Client: The target is a glycan binding protein Y3-like domain-containing protein from an unclassified Hypoxylon.

Target sequence: MQFTTTAILFLYAISGVSAGCYKRGQSGNYGKDLKSKNLIGLSCKALQGSFYSQEERATCVRDDNNVKWNFSMKNTGDKSKTLSEDECIKLLQKYAYDCKNGGKGGSDGWFATSDPNRGDCVGTVQTPEQ

Starting binder: GKLTFENSQRGPNGKLTRTLSATLDEDGELTVEFRDQPDAPPPPKKKKKRKLTPEEKKDFSDALEVAIDVLKALSPAEWRIKSTTFYPGSEQ

Predicted structure:
Amino acid sequence: MQFTTTAILFLYAISGVSAGCYKRGQSGNYGKDLKSKNLIGLSCKALQGSFYSQEERATCVRDDNNVKWNFSMKNTGDKSKTLSEDECIKLLQKYAYDCKNGGKGGSDGWFATSDPNRGDCVGTVQTPEQ
Amino acid sequence: GKLTFENSQRGPNGKLTRTLSATLDEDGELTVEFRDQPDAPPPPKKKKKRKLTPEEKKDFSDALEVAIDVLKALSPAEWRIKSTTFYPGSEQ
């Protein structure tokens, strides 16, 4: 079995802050439940579909090691449009896999967030608890 | 331990328009709560029989299917639905 997570040249290529990566916060449990249970794919089942302009959808799903992932997608365009599962996955993976602490950013009228945090999902999507 | 999955939607004014909360307890029993207009004042305690619209039924069914799929992937152990509840938004 090949250890592809250590083969990501990003240990060498990242010499500073990538655009859209959080500088602080919870490091995700990279390489475990996020990938092995396809948490992004599961979340995108809930996030895909037709969005009104400026509509936002969010999910929370548990990873292991007392980590949870808050994922969100927002239509930042002026018209209704549809988010496919494949585009949702592409955007959320970028900020989950390429950013040590998660991240956020815009692309093609979508704004995506992949944000690992401590704790359980209860109430965090509706009413964040601190 | 118990497992949770949550999903929400917000409109352009930043207010929540819809939420789903799904919990799978240690006994393998699944509870799902689906709420429209969760920030609106609660309806009167007097129970009103309100029929769900076809759109509400479809949205609830679709959201429930996704919650089940998510929780099955997180916990492959057998489980069963204990309750599913839709709290529709206020009509008044």
């Amino acid at each position: 079995m090949q250890f592809t997570t250590t083969a990501i040249l990003f240990l060498y290529a990242i010499s500073g802050v990538s655009a859209g990566c959080y500088k602080r916060g919870q490091s995700g449990n990279y390489g475990k439940d996020l990938k092995s249970k396809n948490l992004i794919g599961l979340s995108c089942k809930a996030l895909q579909g037709s969005f009104y302009s400026q509509e936002e959808r969010a999910t929370c799903v548990r990873d292991d090691n007392n980590v949870k992932w808050n994922f969100s997608m927002k239509n930042t365009g002026d018209k209704s449009k549809t988010l496919s599962e494949d585009e949702c996955i592409k955007l959320l993976q970028k900020y989950a896999y390429d950013c040590k602490n998660g991240g956020k950013g815009g692309s093609d009228g979508w704004f995506a967030t992949s944000d690992p945090n401590r704790g359980d999902c209860v109430g965090t999507v509706q009413t964040p608890e601190q | 331990g118990k497992l949770t999955f949550e999903n929400s939607q917000r409109g352009p004014n930043g207010k929540l328009t819809r939420t789903l909360s799904a919990t799978l307890d240690e006994d393998g029993e699944l509870t799902v709560e689906f709420r429209d207009q969760p920030d609106a004042p609660p309806p009167p305690k007097k129970k009103k029989k309100r029929k769900l619209t076809p759109e509400e039924k479809k949205d609830f069914s679709d959201a429930l299917e996704v919650a089940i799929d998510v929780l099955k992937a997180l916990s492959p152990a057998e489980w069963r639905i204990k309750s599913t509840t839709f709290y529709p938004g206020s009509e008044q």

Consultant: Every structure and effect here comes from a computed prediction of the interface, not from measurement.

Client: What do the binder replacements G11S and L16K do?

Consultant: Both sit in a loop, where Gly11 grazes target Gln54 and Leu16 has no lasting contact. The pair is expected to hurt badly. Neither new residue holds the target, although binder Pro12 gains target Tyr52. The loop may need glycine's flexibility.

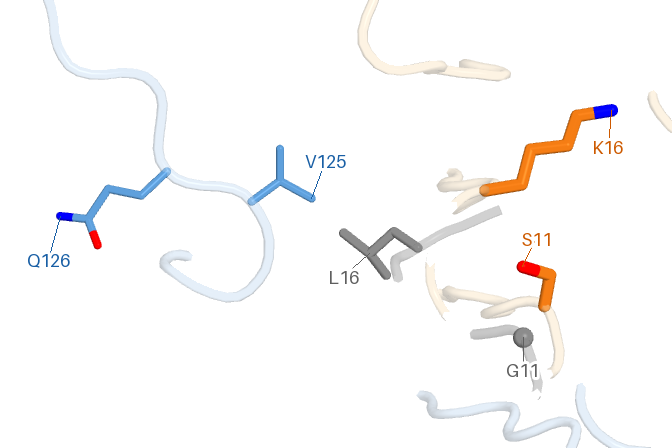
G11S and L16K with target Val125 and Gln126, showing old side chains in gray, new ones in orange and target residues in blue. Throughout, dashed lines are the polar contacts of just the one model drawn; the text counts only contacts that most of the models share.

Client: And L16T with A73M?

Consultant: Besides loop Leu16, this replaces helix Ala73, which rests against target Leu42. It is expected to hurt greatly. The binder cannot be placed reliably; perhaps methionine is too bulky there.

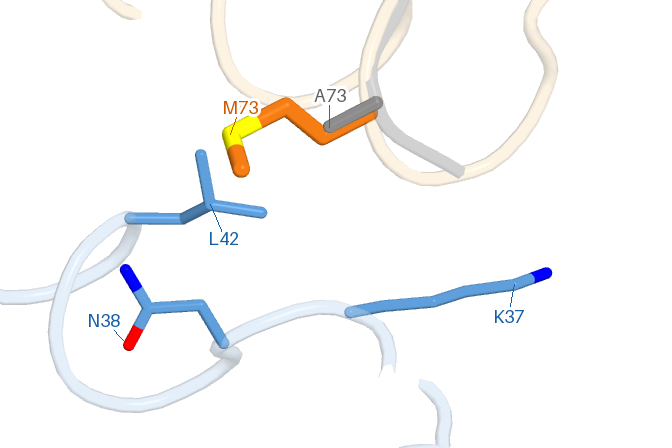
A73M overlaid on the earlier pose, with target Lys37, Asn38 and Leu42.

Client: What about K48P and V66A?

Consultant: Loop Lys48 has no stable target partner, while helix Val66 meets target Lys45 and Ala46. This step is expected to hurt severely. Ala66 keeps both neighbors and binder Val70 gains target Val61, so the contacts leave the loss unexplained.

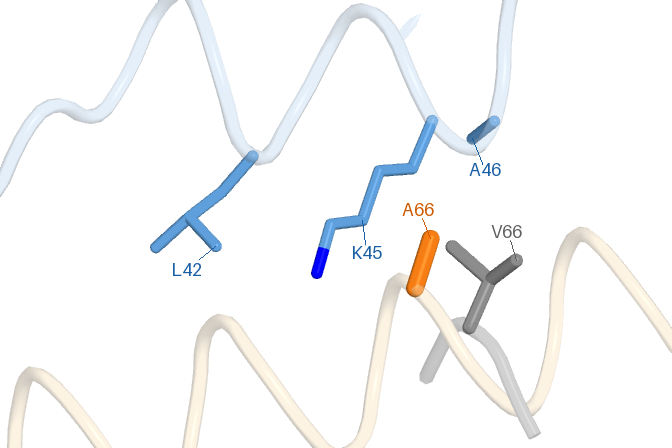
V66A with target Leu42, Lys45 and Ala46.

Client: How do R10E and A73K fare?

Consultant: Arg10, in the first strand, pairs its backbone with target Glu56, and Ala73 touches target Leu42. These replacements are expected to hurt a great deal, leaving no dependable pose. Glu10 might repel target Glu56, or lysine might suit the nonpolar leucine poorly.

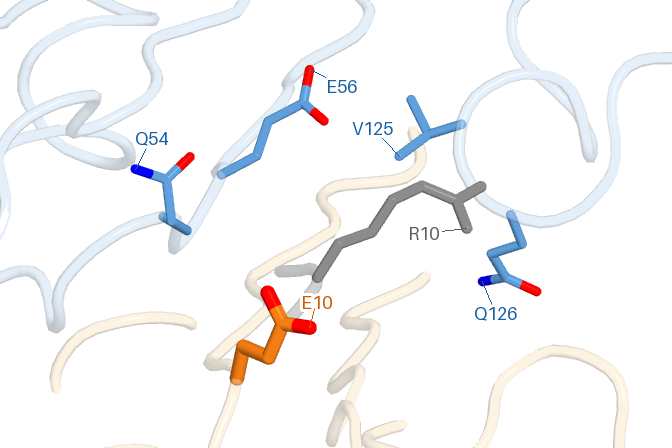
R10E overlaid on the earlier pose, with target Gln54 and Glu56.

Client: And S8W with V66L?

Consultant: Strand residue Ser8 shares a backbone hydrogen bond with target Ala58; Val66 meets target Lys45 and Ala46. The step is expected to hurt. Those contacts survive and Trp8 adds packing against target Glu56, Ala58 and Gln126, but binder Val70 loses target Leu42. Extra bulk may unsettle the helix.

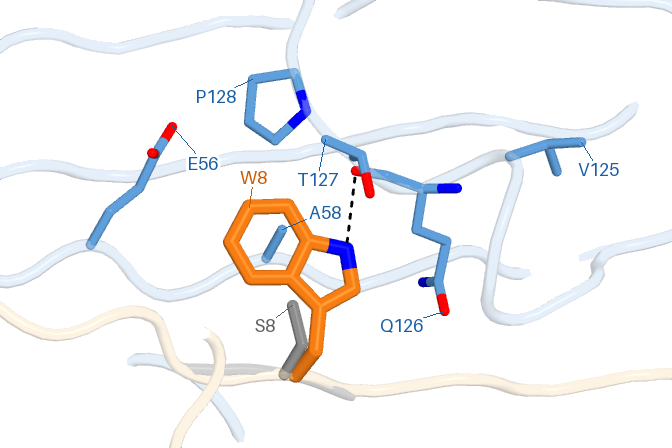
S8W with target Glu56, Ala58 and Gln126.

Client: What happens with L20Q and V70D?

Consultant: Leu20, in the second strand, has no regular target contact; helix Val70 leans on target Leu42. The pair is expected to hurt heavily, and no trustworthy placement emerges. Burying aspartate's charge against leucine is probably costly, though Gln20 could also disturb the fold.

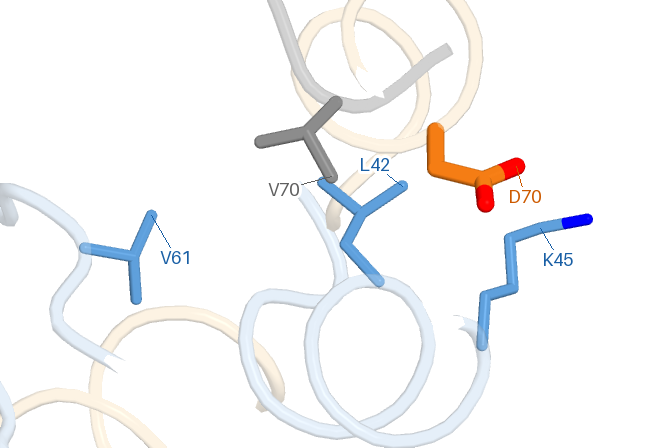
V70D overlaid on the earlier pose, with target Leu42, Lys45 and Val61.

Client: Suppose V66A comes with S21D?

Consultant: Val66 touches target Lys45 and Ala46, while second-strand Ser21 has no settled partner. This is expected to hurt. Ala66 retains its neighbors, Asp21 brushes target Gly123, and binder Val70 gains target Val61. Both steps containing V66A lose ground, suggesting that valine fills this spot better.

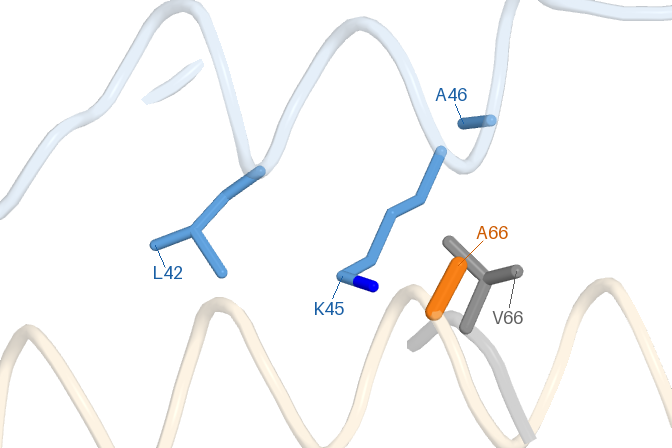
V66A beside target Leu42, Lys45 and Ala46.

Client: What of N7L and T19V?

Consultant: First-strand Asn7 lies against target Thr59; second-strand Thr19 has no persistent contact. The replacements are expected to hurt sharply. Leu7 adds target Ala46, but the binder shifts: its N-terminus gains contacts while its Leu74 loses target Val61. That repositioning may be the cost.

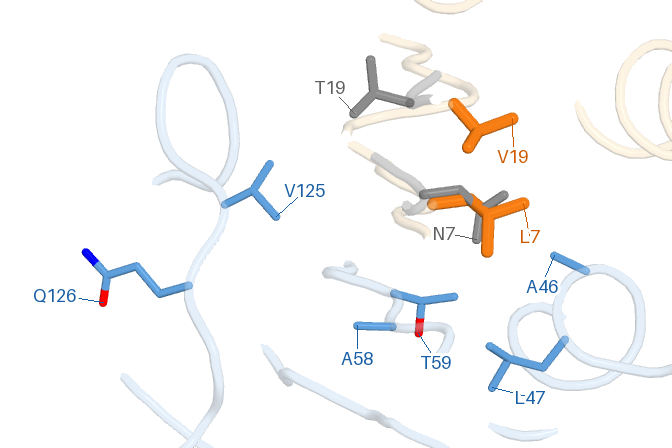
N7L and T19V with target Ala46, Thr59 and Val125.

Client: And Q9E with L74F?

Consultant: Strand Gln9 touches target Arg57. Helix Leu74 meets target Val61, and its backbone bonds to target Lys37. The step is expected to hurt. Glu9 forms a salt bridge with target Arg57, and Phe74 contacts target Lys37, Leu39, Val61 and Asp63. Repulsion between Glu9 and nearby target Glu55 may outweigh those gains.

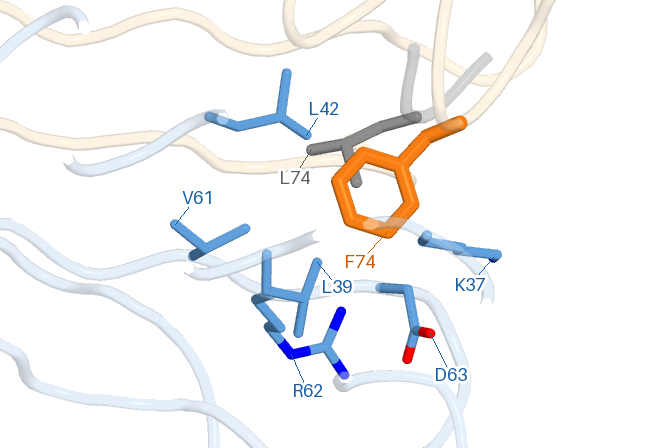
L74F with target Lys37, Leu39, Val61 and Asp63.

Client: How about L16H and L74Y?

Consultant: Leu16 lacks a firm partner, whereas Leu74 engages target Lys37 and Val61. Replacing them this way is expected to hurt considerably. The pose becomes uncertain, possibly because an aromatic ring fits poorly at 74. The starting design remains the incumbent.

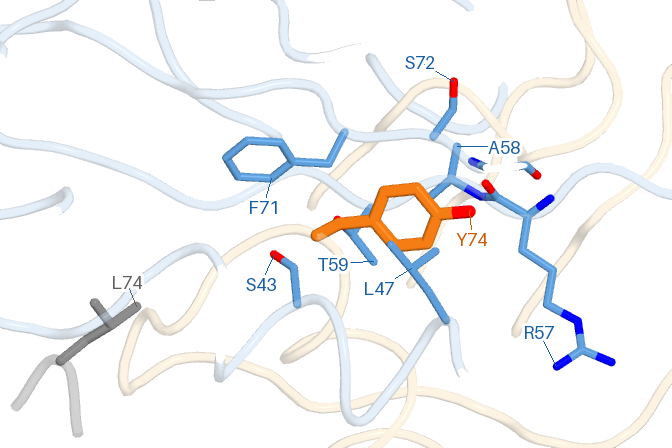
L74Y overlaid on the earlier pose, with target Ser43, Leu47 and Thr59.

Client: What do P44K and A77R do?

Consultant: Pro44 and Ala77 are loop residues without lasting target contacts. This step is expected to help, and both replacements enter the incumbent. Arg77 forms a salt bridge with target Asp64, while Lys44 finds no partner. Binder Lys2 also bonds through its backbone to target Arg62, and binder Leu3 meets target Asp63 and Asp64. The charge pair plausibly secures this end of the interface, though neither replacement is isolated.

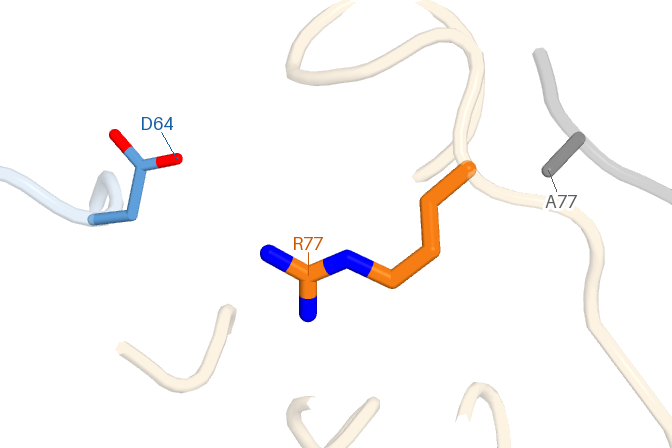
A77R with target Asp64.

Client: And T4S with R10K?

Consultant: In the incumbent, these strand positions pair with the backbones of target Arg62 and Glu56, and Thr4 touches target Cys121. The step is expected to hurt badly. Both pairings persist, but the Cys121 contact goes, as do binder Leu3's contacts and binder Leu74's with target Leu39. Threonine's branched side chain may steady the strand.

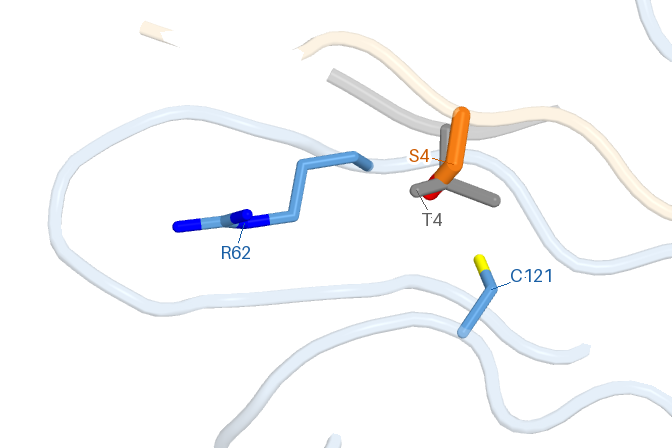
T4S with target Arg62 and Cys121.

Client: What about E6Q and V70I?

Consultant: Strand Glu6 pairs with target Cys60's backbone and touches target Cys121; Val70 meets target Leu42 and Val61. The pair is expected neither to help nor to hurt appreciably, so the incumbent stays. Ile70 keeps the same neighbors, and Gln6 adds target Thr124 and Val125, without evident net benefit.

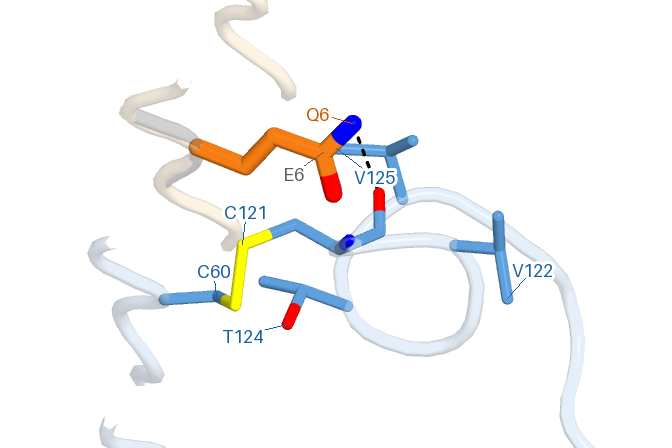
E6Q with target Cys60, Cys121, Thr124 and Val125.

Client: And E6Q with F34M?

Consultant: Glu6 engages target Cys60 and Cys121, while third-strand Phe34 has no stable target contact. Together the replacements are expected to help, and both carry forward. Gln6 again reaches target Thr124 and Val125, binder Ser8 bonds to that threonine's backbone, and binder Thr19 meets the valine. Met34 gains no partner. Since E6Q brings no gain alongside V70I, either Met34 contributes indirectly or Ile70 masks glutamine's benefit.

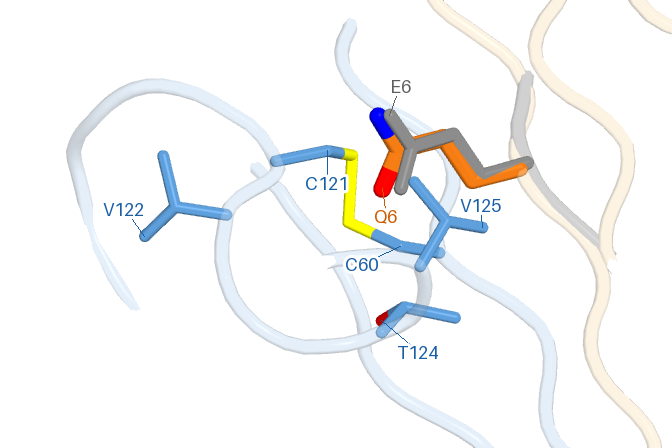
E6Q beside target Cys60, Cys121, Thr124 and Val125.

Client: How do F5W and N7L fare?

Consultant: Strand Phe5 covers target Thr59 and Val61. Asn7 touches that threonine and bonds to target Ala58's backbone. This is expected to hurt. Both new residues reach target Ala46, and Trp5 bonds to target Thr59, but leucine cannot supply asparagine's hydrogen bond. Binder Gln6 and Ser8 also lose contacts around target Thr124, suggesting a less well seated strand.

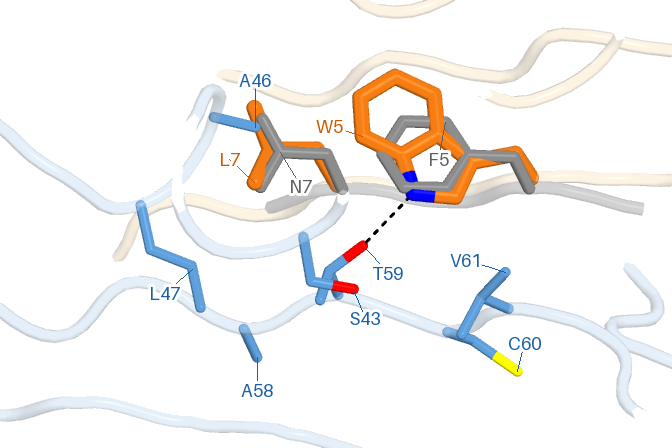
F5W and N7L with target Ala46, Ala58, Thr59 and Val61.

Client: What happens with Q6E and N7K?

Consultant: Gln6 engages target Cys60, Cys121, Thr124 and Val125; Asn7 holds target Ala58 and Thr59. The pair is expected to hurt. Lys7 bonds to the target backbone at Ala46 instead of Ala58, Glu6 loses target Thr124, and binder Ser8 loses its bond there. Neutral amides may suit this stretch better.

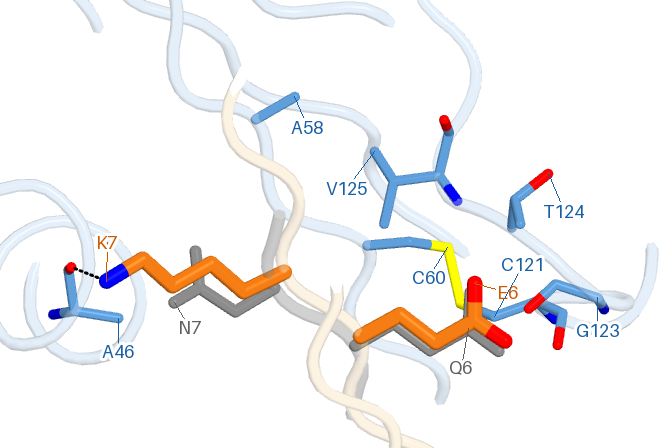
Q6E and N7K with target Ala46, Ala58, Cys60 and Thr124.

Client: Which design is best overall?

Consultant: The incumbent carrying E6Q, F34M, P44K and A77R, whose predicted interface is confident and far better than the start's.

Final binder: GKLTFQNSQRGPNGKLTRTLSATLDEDGELTVEMRDQPDAPPPKKKKKKRKLTPEEKKDFSDALEVAIDVLKALSPREWRIKSTTFYPGSEQ

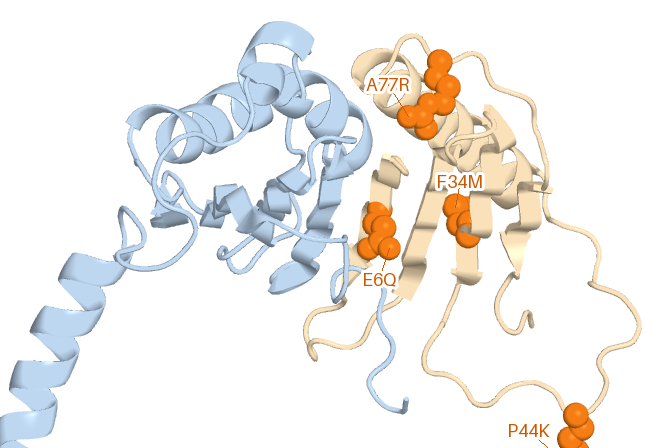
The whole final complex, with the target pale blue, the binder pale orange and side chains differing from the start as orange spheres.

Client: So what does this target want from a binder?

Consultant: The predictions favor a strand whose positions 4, 6, 8 and 10 pair with the target backbone at Arg62, Cys60, Ala58 and Glu56. Along that binder strand, they prefer branched Thr4, aromatic Phe5, small Ser8 and neutral amides at 6, 7 and 9.

On the binder helix, they favor aliphatic Val66 against target Lys45, valine or isoleucine at 70 against target Leu42 and Val61, small Ala73, and Leu74 against target Leu39 and Val61. Salt bridges flank this patch, from binder Asp69 to target Lys45 and from binder Arg77 to target Asp64.

Because the replacements come in pairs, these preferences are inferences. The predictions discourage acids at binder positions 9, 10 and 70, long side chains at 73, aromatics at 74, and tryptophan at 5 or 8, even where it adds contacts.